Designing a nanobody against a bacterial ribosome silencing factor

The surface this nanobody covers on the bacterial ribosome silencing factor spans several strands, the loops beside them and a helical patch. It mixes aromatic and aliphatic side chains with polar and charged ones.

Target sequence: MTDLSLQPYIDSIVSLLDEKKVEDIRTYFVAETSWMTDYVIVSTIKNSVHAKSVLVQLEQFFHKMDKSDVVYSHPRVTGDPNSGWIILDANSVVVHCLDDDSRNFYNIDALFEKQGNVHYF

Starting nanobody: QVQLQESGGGLVQAGGSLRLSCAASGTISFLFAMGWYRQAPGKEREFVAAIRLRGRIKYADSVKGRFTISRDNAKNTVYLQMNSLKPEDTAVYYCAVWTFFGLTEDEPLYWGQGTQVTVSS

Folding the sequences together gives this model.
Amino acid sequence: MTDLSLQPYIDSIVSLLDEKKVEDIRTYFVAETSWMTDYVIVSTIKNSVHAKSVLVQLEQFFHKMDKSDVVYSHPRVTGDPNSGWIILDANSVVVHCLDDDSRNFYNIDALFEKQGNVHYF
Amino acid sequence: QVQLQESGGGLVQAGGSLRLSCAASGTISFLFAMGWYRQAPGKEREFVAAIRLRGRIKYADSVKGRFTISRDNAKNTVYLQMNSLKPEDTAVYYCAVWTFFGLTEDEPLYWGQGTQVTVSS
């Protein structure tokens, strides 16, 4: 079941990424096949400067949230903007921002398509 | 390249308690969750419990209310407190690790060597 109570969060994150010129934004609903999270967002950043800007904006977005066990206001950040791959883990939502080379090399979209239902925005 | 060090197994009478631990080291930056499986003689390996580094916990139905999983993030260590032990809990217990690339309970990327738990009646 798609949890529509999270849809406004997902829509807001996608809008923010789009406003920051992040490309090829895809959302995967994985809650029916994974206990670990509900949504995975995969998106493409252009370079380290772009990645740093996007990271700041995403952290600010989450930090404005009320403290919650469902979507964390202080997500765990893994990776490094200079490495071309950053991951924000806000519990029920995980956001991947990675450069095109990494996204294609790891075929990351295929992994999440296998894990759950695709939910396009 | 993740190394897992397990401890805490042993022999205990029914109704007793044991505490297992598993410390992860090595390339742990993409570590997403840690947990435990078990395998009794002549049976398939089965999921016991898992915990994300933040937030979510999952238990197998057979251990809910008796086992408690917890973690120490500073030590990258997961613990399994096993209370009210029954002879049917007798098994080799394996530490398991998931990364951001494997989000199903059936696809841990790294396994420990196992620790024997024996519950006598």
């Amino acid at each position: 079941m798609t949890d529509l109570s999270l849809q406004p969060y997902i829509d807001s994150i996608v809008s923010l990424l789009d406003e920051k010129k992040v490309e090829d934004i895809r959302t995967y609903f994985v809650a029916e096949t994974s206990w670990m999270t509900d949504y995975v967002i995969v998106s493409t950043i252009k370079n380290s400067v772009h990645a740093k800007s996007v990271l700041v904006q995403l952290e600010q977005f989450f930090h404005k949230m009320d403290k919650s066990d469902v979507v964390y206001s202080h997500p765990r950040v893994t990776g490094d903007p200079n490495s071309g791959w950053i991951i924000l883990d806000a519990n029920s939502v995980v956001v991947h921002c990675l450069d095109d080379d990494s996204r294609n090399f790891y075929n990351i979209d295929a992994l999440f398509e296998k894990q759950g239902n695709v939910h396009y925005f | 390249q993740v190394q897992l060090q397990e401890s805490g197994g042993g022999l205990v009478q029914a109704g007793g308690s044991l505490r297992l631990s598993c410390a992860a080291s090595g390339t742990i930056s993409f570590l997403f969750a840690m947990g435990w499986y078990r395998q009794a003689p002549g049976k398939e390996r089965e999921f016991v419990a898992a915990i994300r580094l933040r937030g979510r916990i999952k238990y197998a139905d057979s251990v809910k209310g008796r086992f408690t999983i917890s973690r120490d993030n500073a030590k990258n260590t997961v613990y399994l407190q096993m209370n009210s032990l029954k002879p049917e809990d007798t098994a080799v217990y394996y530490c398991a690790v998931w990364t951001f690339f494997g989000l199903t309970e059936d696809e841990p990327l790294y396994w420990g060597q196992g620790t024997q738990v024996t519950v006598s009646s």

Numbering runs sequentially along each chain and follows no antibody scheme. All structures and outcomes here come from computed models of the complex, not from measurements. Each trial edits the reference, meaning the best binder so far.

1. Problem: Is F30Y, in CDR1, worth synthesizing for tighter binding? Solution: Probably not; predicted binding looks unchanged. Binder F30 has no steady partner, whereas tyrosine lies against target T78, G79 and I87. Meanwhile binder F101 loses target L111, which may offset the gain. The starting design remains the reference.

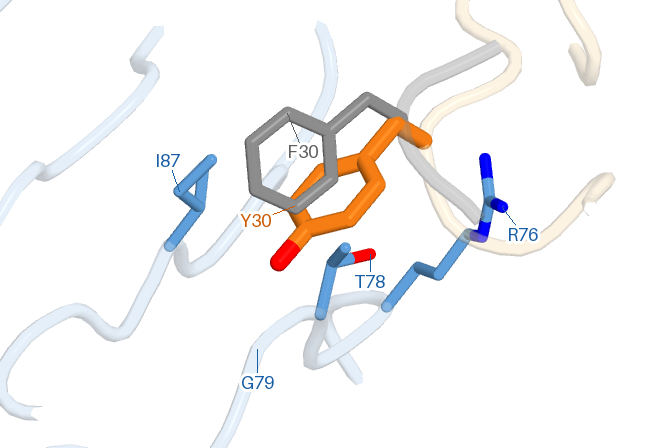
F30Y beside target R76, T78, G79 and I87, with the old side chain gray, the new one orange and target residues blue. Only one of the repeated predictions is pictured each time, with dashes for its possible hydrogen bonds; the text counts only contacts that most of the models share.

2. Problem: Is I28L+L31Y+R52F harmful or helpful to the complex? Solution: Very harmful, by prediction. In CDR2, binder R52 rests on target W35 and M36, forms a salt bridge with target D89 and hydrogen-bonds to target N91. Phenylalanine cannot make those polar links, but the variant has no reliable placement, and the two CDR1 edits may share the blame. The reference stays.

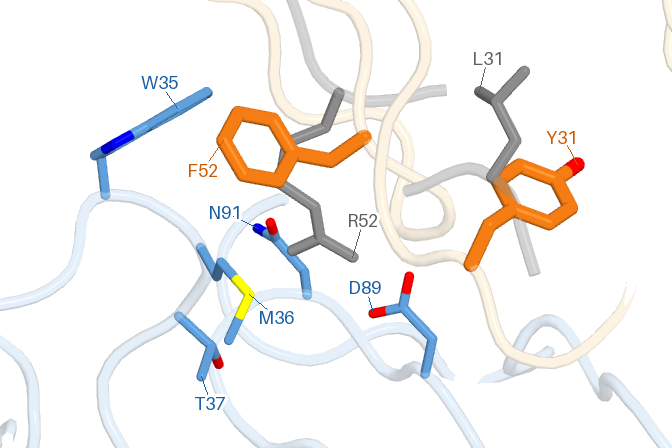
R52F and L31Y, with target W35, M36, T37, D89 and N91.

3. Problem: Is L53A+R54Y, in CDR2, a gain or a loss for binding? Solution: Seemingly neither; the prediction is a wash. Alanine nearly lets go of target R76, while tyrosine reaches both target Y72 and R76, perhaps compensating. The hydrogen bond from binder R54 to the backbone of target H74 disappears, along with some packing elsewhere. Neither edit is kept.

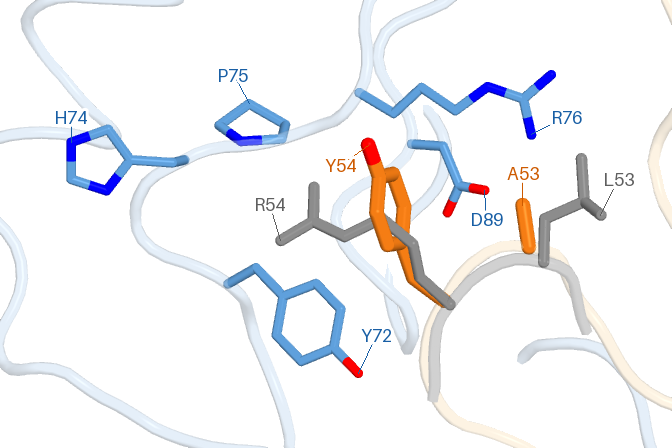
R54Y and L53A, with target Y72, H74 and R76.

4. Problem: Relative to the reference, is S29N+F30W+T104P a tighter or a looser binder? Solution: Neither; predicted affinity roughly matches. In CDR1, the asparagine's backbone bonds to target R76, and tryptophan covers target T78, G79 and I87. The CDR3 proline only grazes the target, and binder R52 loses a hydrogen bond to target N91. Again, added CDR1 contact brings no net benefit, and the edits are dropped.

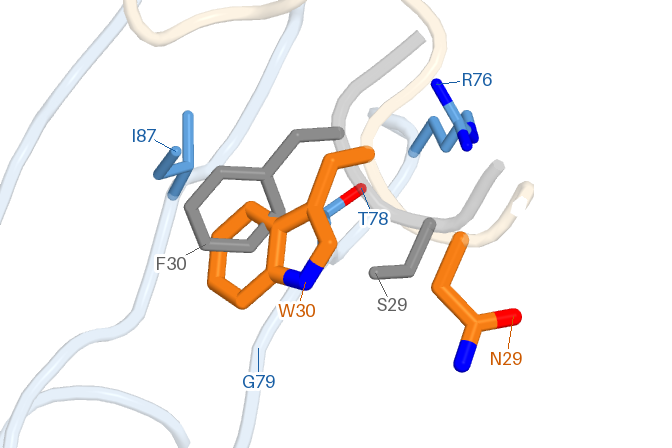
F30W and S29N, with target R76, T78, G79 and I87.

5. Problem: With S29D+A50V+L103N, would the binder hold on more firmly? Solution: No, less firmly in the model. Binder L103, in CDR3, leans on target F112 and bonds through its backbone to target S34; asparagine loses both. A polar amide plausibly suits this greasy patch poorly, though the edit is not tested alone. Binder position 29 stays marginal, and position 50 still meets target W35. The reference stays.

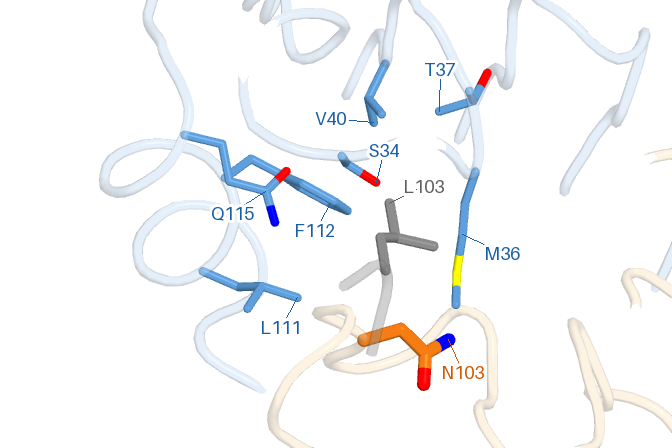
L103N, with target S34, L111, F112 and Q115.

6. Problem: Is L31A+R56K worth making for tighter binding? Solution: No, it is predicted to bind far worse, with no dependable pose. Binder R56, in CDR2, lies along target W35, M36 and T37, pairs with target D38 and hydrogen-bonds to target S92. Lysine keeps the charge but lacks arginine's broad, multidentate end, which may matter here. Binder L31 only brushes target R76, yet its edit cannot be cleared. Both are discarded.

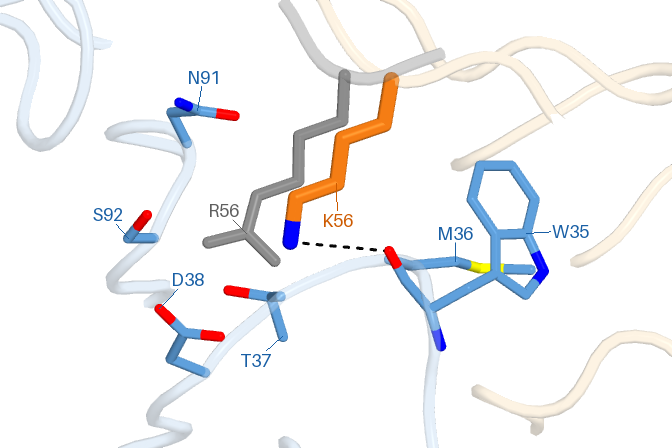
R56K, with target W35, T37, D38 and S92.

7. Problem: Is F100Y, in CDR3, harmful or helpful? Solution: Helpful, by prediction. The ring stays against target I87, D89 and V94 on the strands, leaves target T78, and gains hydrogen bonds to target R76 and D89. The added hydroxyl seems to satisfy charged groups bordering a hydrophobic patch. Elsewhere, binder T104 gains target Q115 and binder F101 loses target L111. F100Y enters the reference.

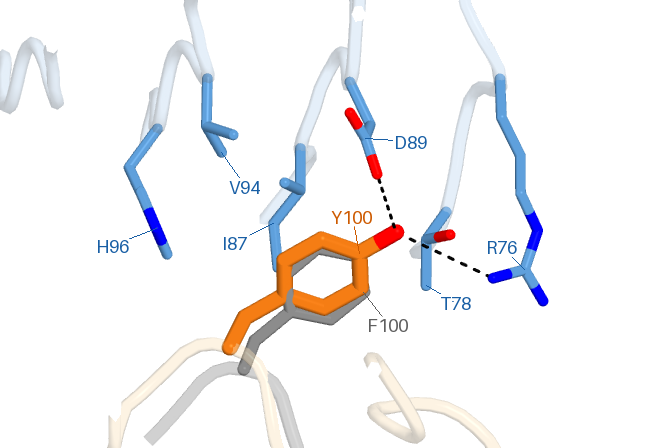
F100Y, with target R76, I87, D89 and V94.

8. Problem: Is R52I a gain or a loss for binding? Solution: Seemingly a large loss, as computed. Isoleucine still touches target W35 and M36 but gives up arginine's hydrogen bonds and its salt bridge to target D89. Binder R56 also loses its salt bridge to target D38, so the disturbance appears to spread through CDR2. The edit is rejected.

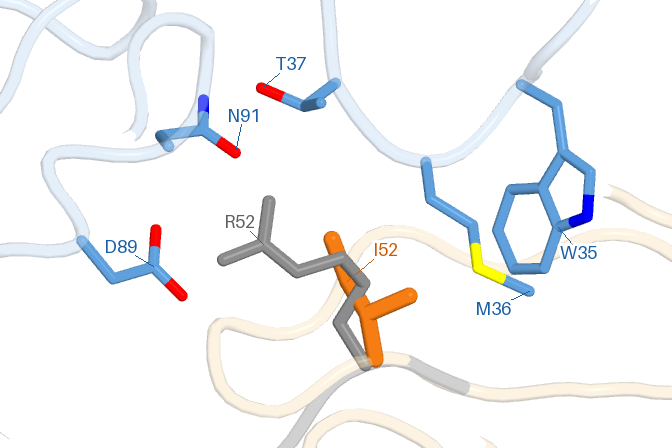
R52I, with target W35, M36, D89 and N91.

9. Problem: Does R52T+L53F bind more tightly or more loosely than the reference? Solution: More tightly, in the model. Threonine keeps target W35 and M36 and sheds the same polar links as isoleucine, so those links are not indispensable. Phenylalanine takes over leucine's contact with target R76, and this time binder R56 stays paired with target D38. A smaller, polar residue may fit better, or the ring may favor arginine's flat face; the trial cannot separate them. Both edits carry forward.

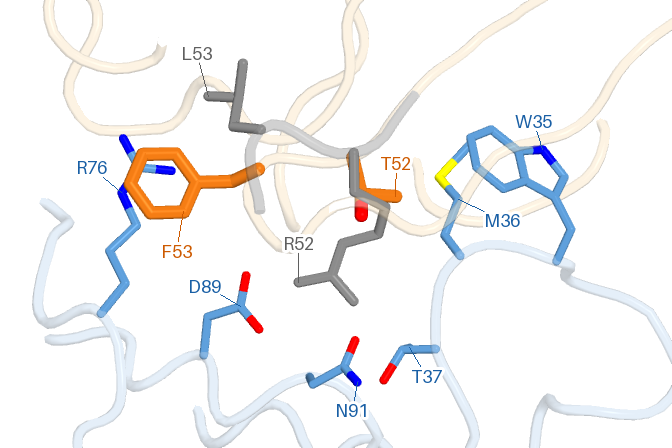
R52T and L53F, with target W35, M36, R76 and D89.

10. Problem: Would I51P+T52I+G102I give a firmer hold? Solution: No, the predicted hold is far weaker, and no trustworthy pose emerges. Binder I51 and G102 only skim target W35 and M36 respectively, while binder T52 sits against both. Isoleucine at 52 has already fared badly alone; proline may also distort CDR2, and bulk at 102 may crowd CDR3. The reference stays.

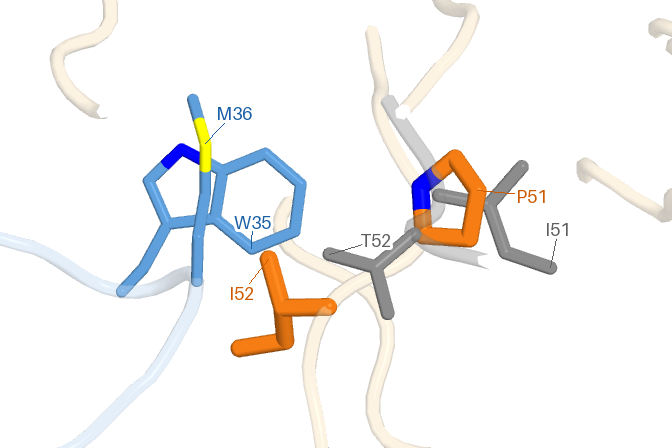
T52I and I51P laid onto the earlier design's pose, with target W35 and M36.

11. Problem: Is R56L+F101V+D106L worth synthesizing? Solution: No, it is expected to bind far worse. Leucine at 56 retains only target W35, losing the salt bridge to target D38 and the rest of that loop. In CDR3, valine keeps target W85 but misses target I108, while binder position 106 has no steady contact either way. Losing arginine is a likely cause, though not an isolated one. Nothing is kept.

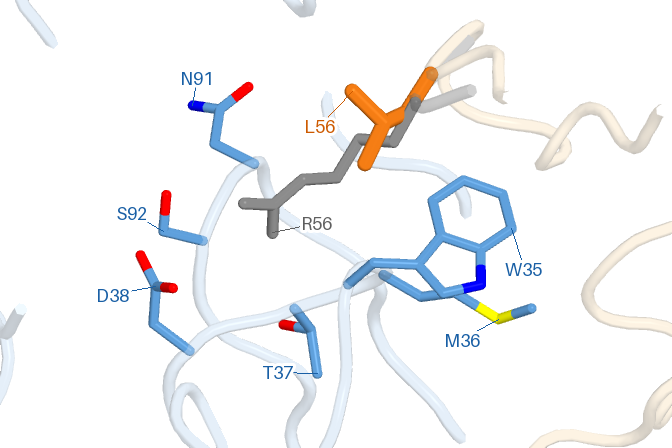
R56L, with target W35, M36, T37 and D38.

12. Problem: Does R54L+K58L+T104N harm or help the complex? Solution: It is predicted to harm it greatly, and the pose shifts. Binder position 54 leaves target Y72, H74 and N91, keeping target D89 and meeting target R76. Binder position 58 still touches target W35, but position 104 loses its hydrogen bond to target Q115, and binder L103 its bond to target S34. Losing anchors in both CDR2 and CDR3 may explain the drop. The reference stands.

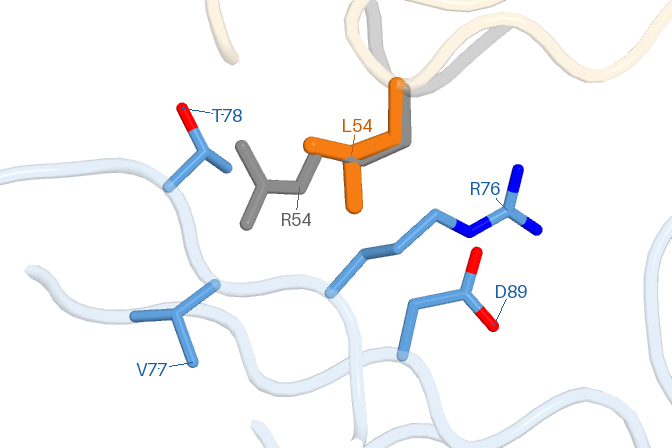
R54L with the old binder laid onto the new pose, beside target R76, V77, T78 and D89.

13. Problem: Is S29D+R54G+G102A a gain or a loss? Solution: Seemingly a gain in predicted binding. Glycine trades arginine's contacts for a backbone hydrogen bond to target Y72, and aspartate preserves serine's backbone bond to target T78. Alanine's methyl settles against target M36, and neighboring binder L103 gains target V30, S34 and Q115, although binder R56 loses a bond to the backbone of target W35. Snugger loops may explain the result, but no single edit can claim it. All three join the reference.

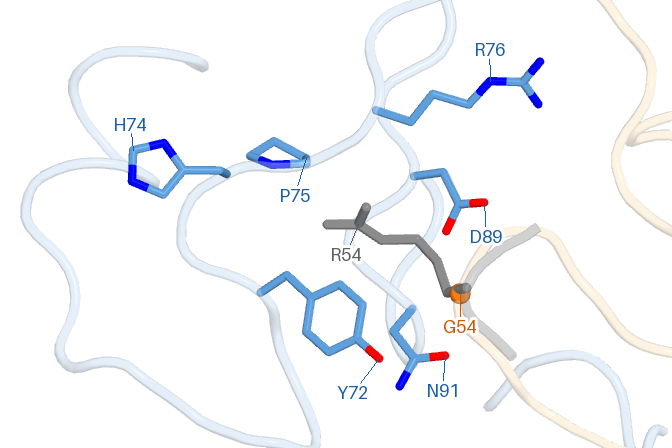
R54G, with target Y72, H74, D89 and N91.

14. Problem: Is D29N+K58L+F101L tighter or looser than the reference? Solution: Neither; modelled affinity is about equal. Binder position 29 keeps its backbone bond to target T78, and position 58 stays on target W35, suggesting that neither needs its charge. Leucine at 101 holds target W85, I108 and L111 but misses target Y106. The edits are not adopted.

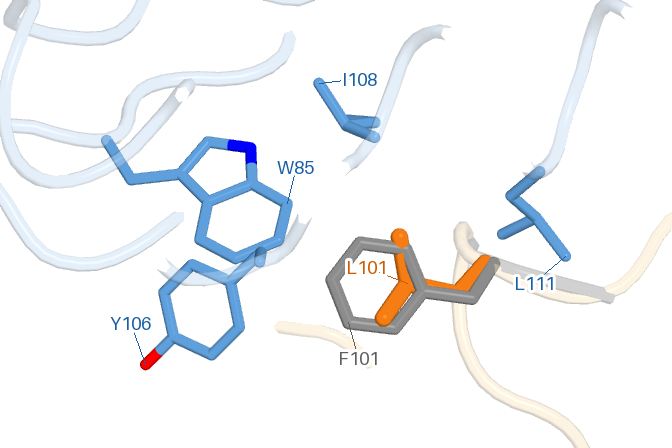
F101L, with target W85, Y106, I108 and L111.

15. Problem: With I28L, would the binder grip more firmly? Solution: No, about as firmly as before, by prediction. This CDR1 position goes from glancing contact with target R76 to a backbone hydrogen bond with it. A bond at the rim may do little more than replace one to water. The reference is unchanged.

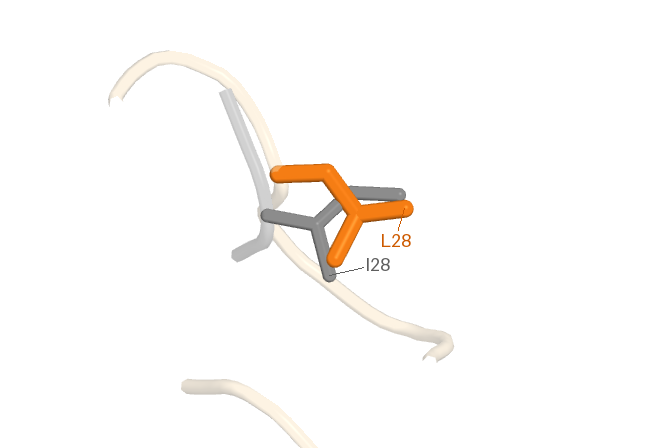
I28L, with no target residue close enough to be drawn.

16. Problem: Is I28Y+Y100V worth making for tighter binding? Solution: No, predicted binding is far worse. Tyrosine at 28 finds no steady partner. Valine at 100 touches target I87 and H96 but cannot supply the hydrogen bonds to target R76 and D89. CDR1 also loses backbone bonds to target R76 and T78. Trial 7 points toward the loss of binder Y100, though either edit could unsettle CDR1. Both are dropped.

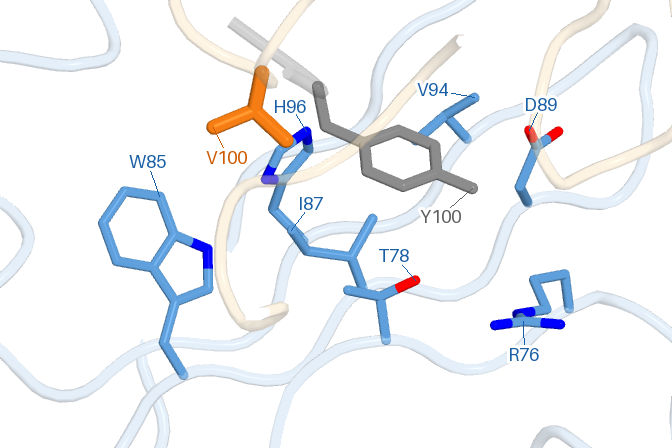
Y100V, with target R76, I87, D89, V94 and H96.

17. Problem: Is L31V+I51V+F101L harmful or helpful? Solution: Helpful, as computed. Binder position 31 keeps its backbone bond to target R76, position 51 still skims target W35, and leucine at 101 matches phenylalanine's reach to target W85, Y106, I108 and L111. Binder L103 loses some packing against target S34. These contacts do not explain the improvement. All three edits are kept.

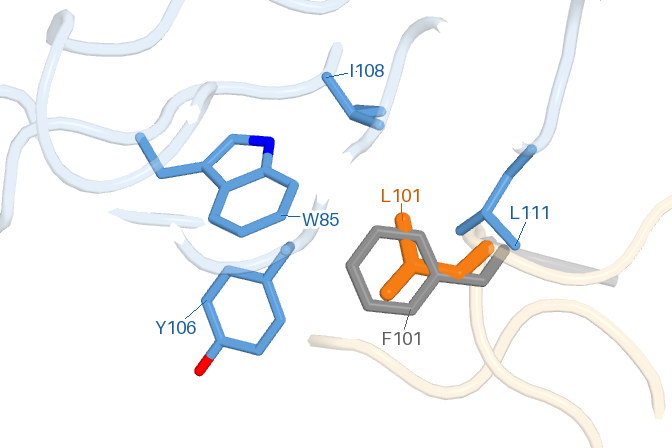
F101L, with target W85, Y106, I108 and L111.

The best design overall carries S29D+L31V+I51V+R52T+L53F+R54G+F100Y+F101L+G102A. It is predicted to bind far better than the start, and its interface is modelled with confidence.

Final nanobody: QVQLQESGGGLVQAGGSLRLSCAASGTIDFVFAMGWYRQAPGKEREFVAAVTFGGRIKYADSVKGRFTISRDNAKNTVYLQMNSLKPEDTAVYYCAVWTYLALTEDEPLYWGQGTQVTVSS

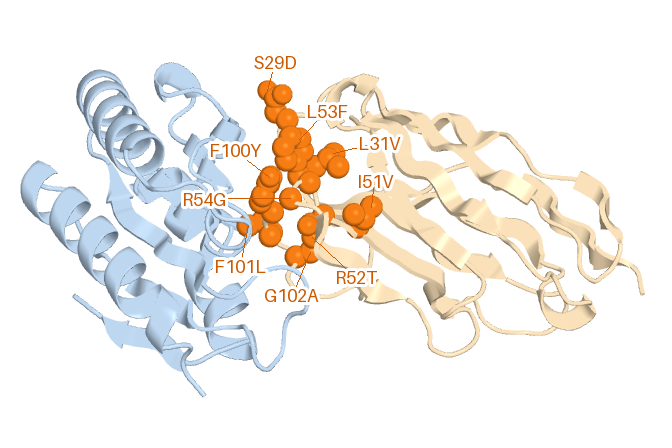
The final complex, with the target pale blue, the binder pale orange and side chains that differ from the start as orange spheres.

In CDR3, the predictions favor tyrosine at binder position 100, with its ring on target I87 and V94 and hydrogen bonds to target R76 and D89. This is the only gain traced to a single edit. They also favor leucine or phenylalanine at 101, between target W85 and the helical patch, and leucine at 103 against target F112. Alanine fits between them.

In CDR2, the favored designs keep binder R56 paired with target D38, and surround target W35 and M36 with help from binder F32 and W98. They combine threonine at 52, phenylalanine at 53 against target R76, and glycine at 54 beside target Y72, each supported only as part of a group of edits.

The predictions argue against isoleucine at binder position 52 and, less directly, against replacing binder R56, placing proline at 51, shrinking 100 to valine or making 103 polar. Extra CDR1 contacts alone bring little expected benefit.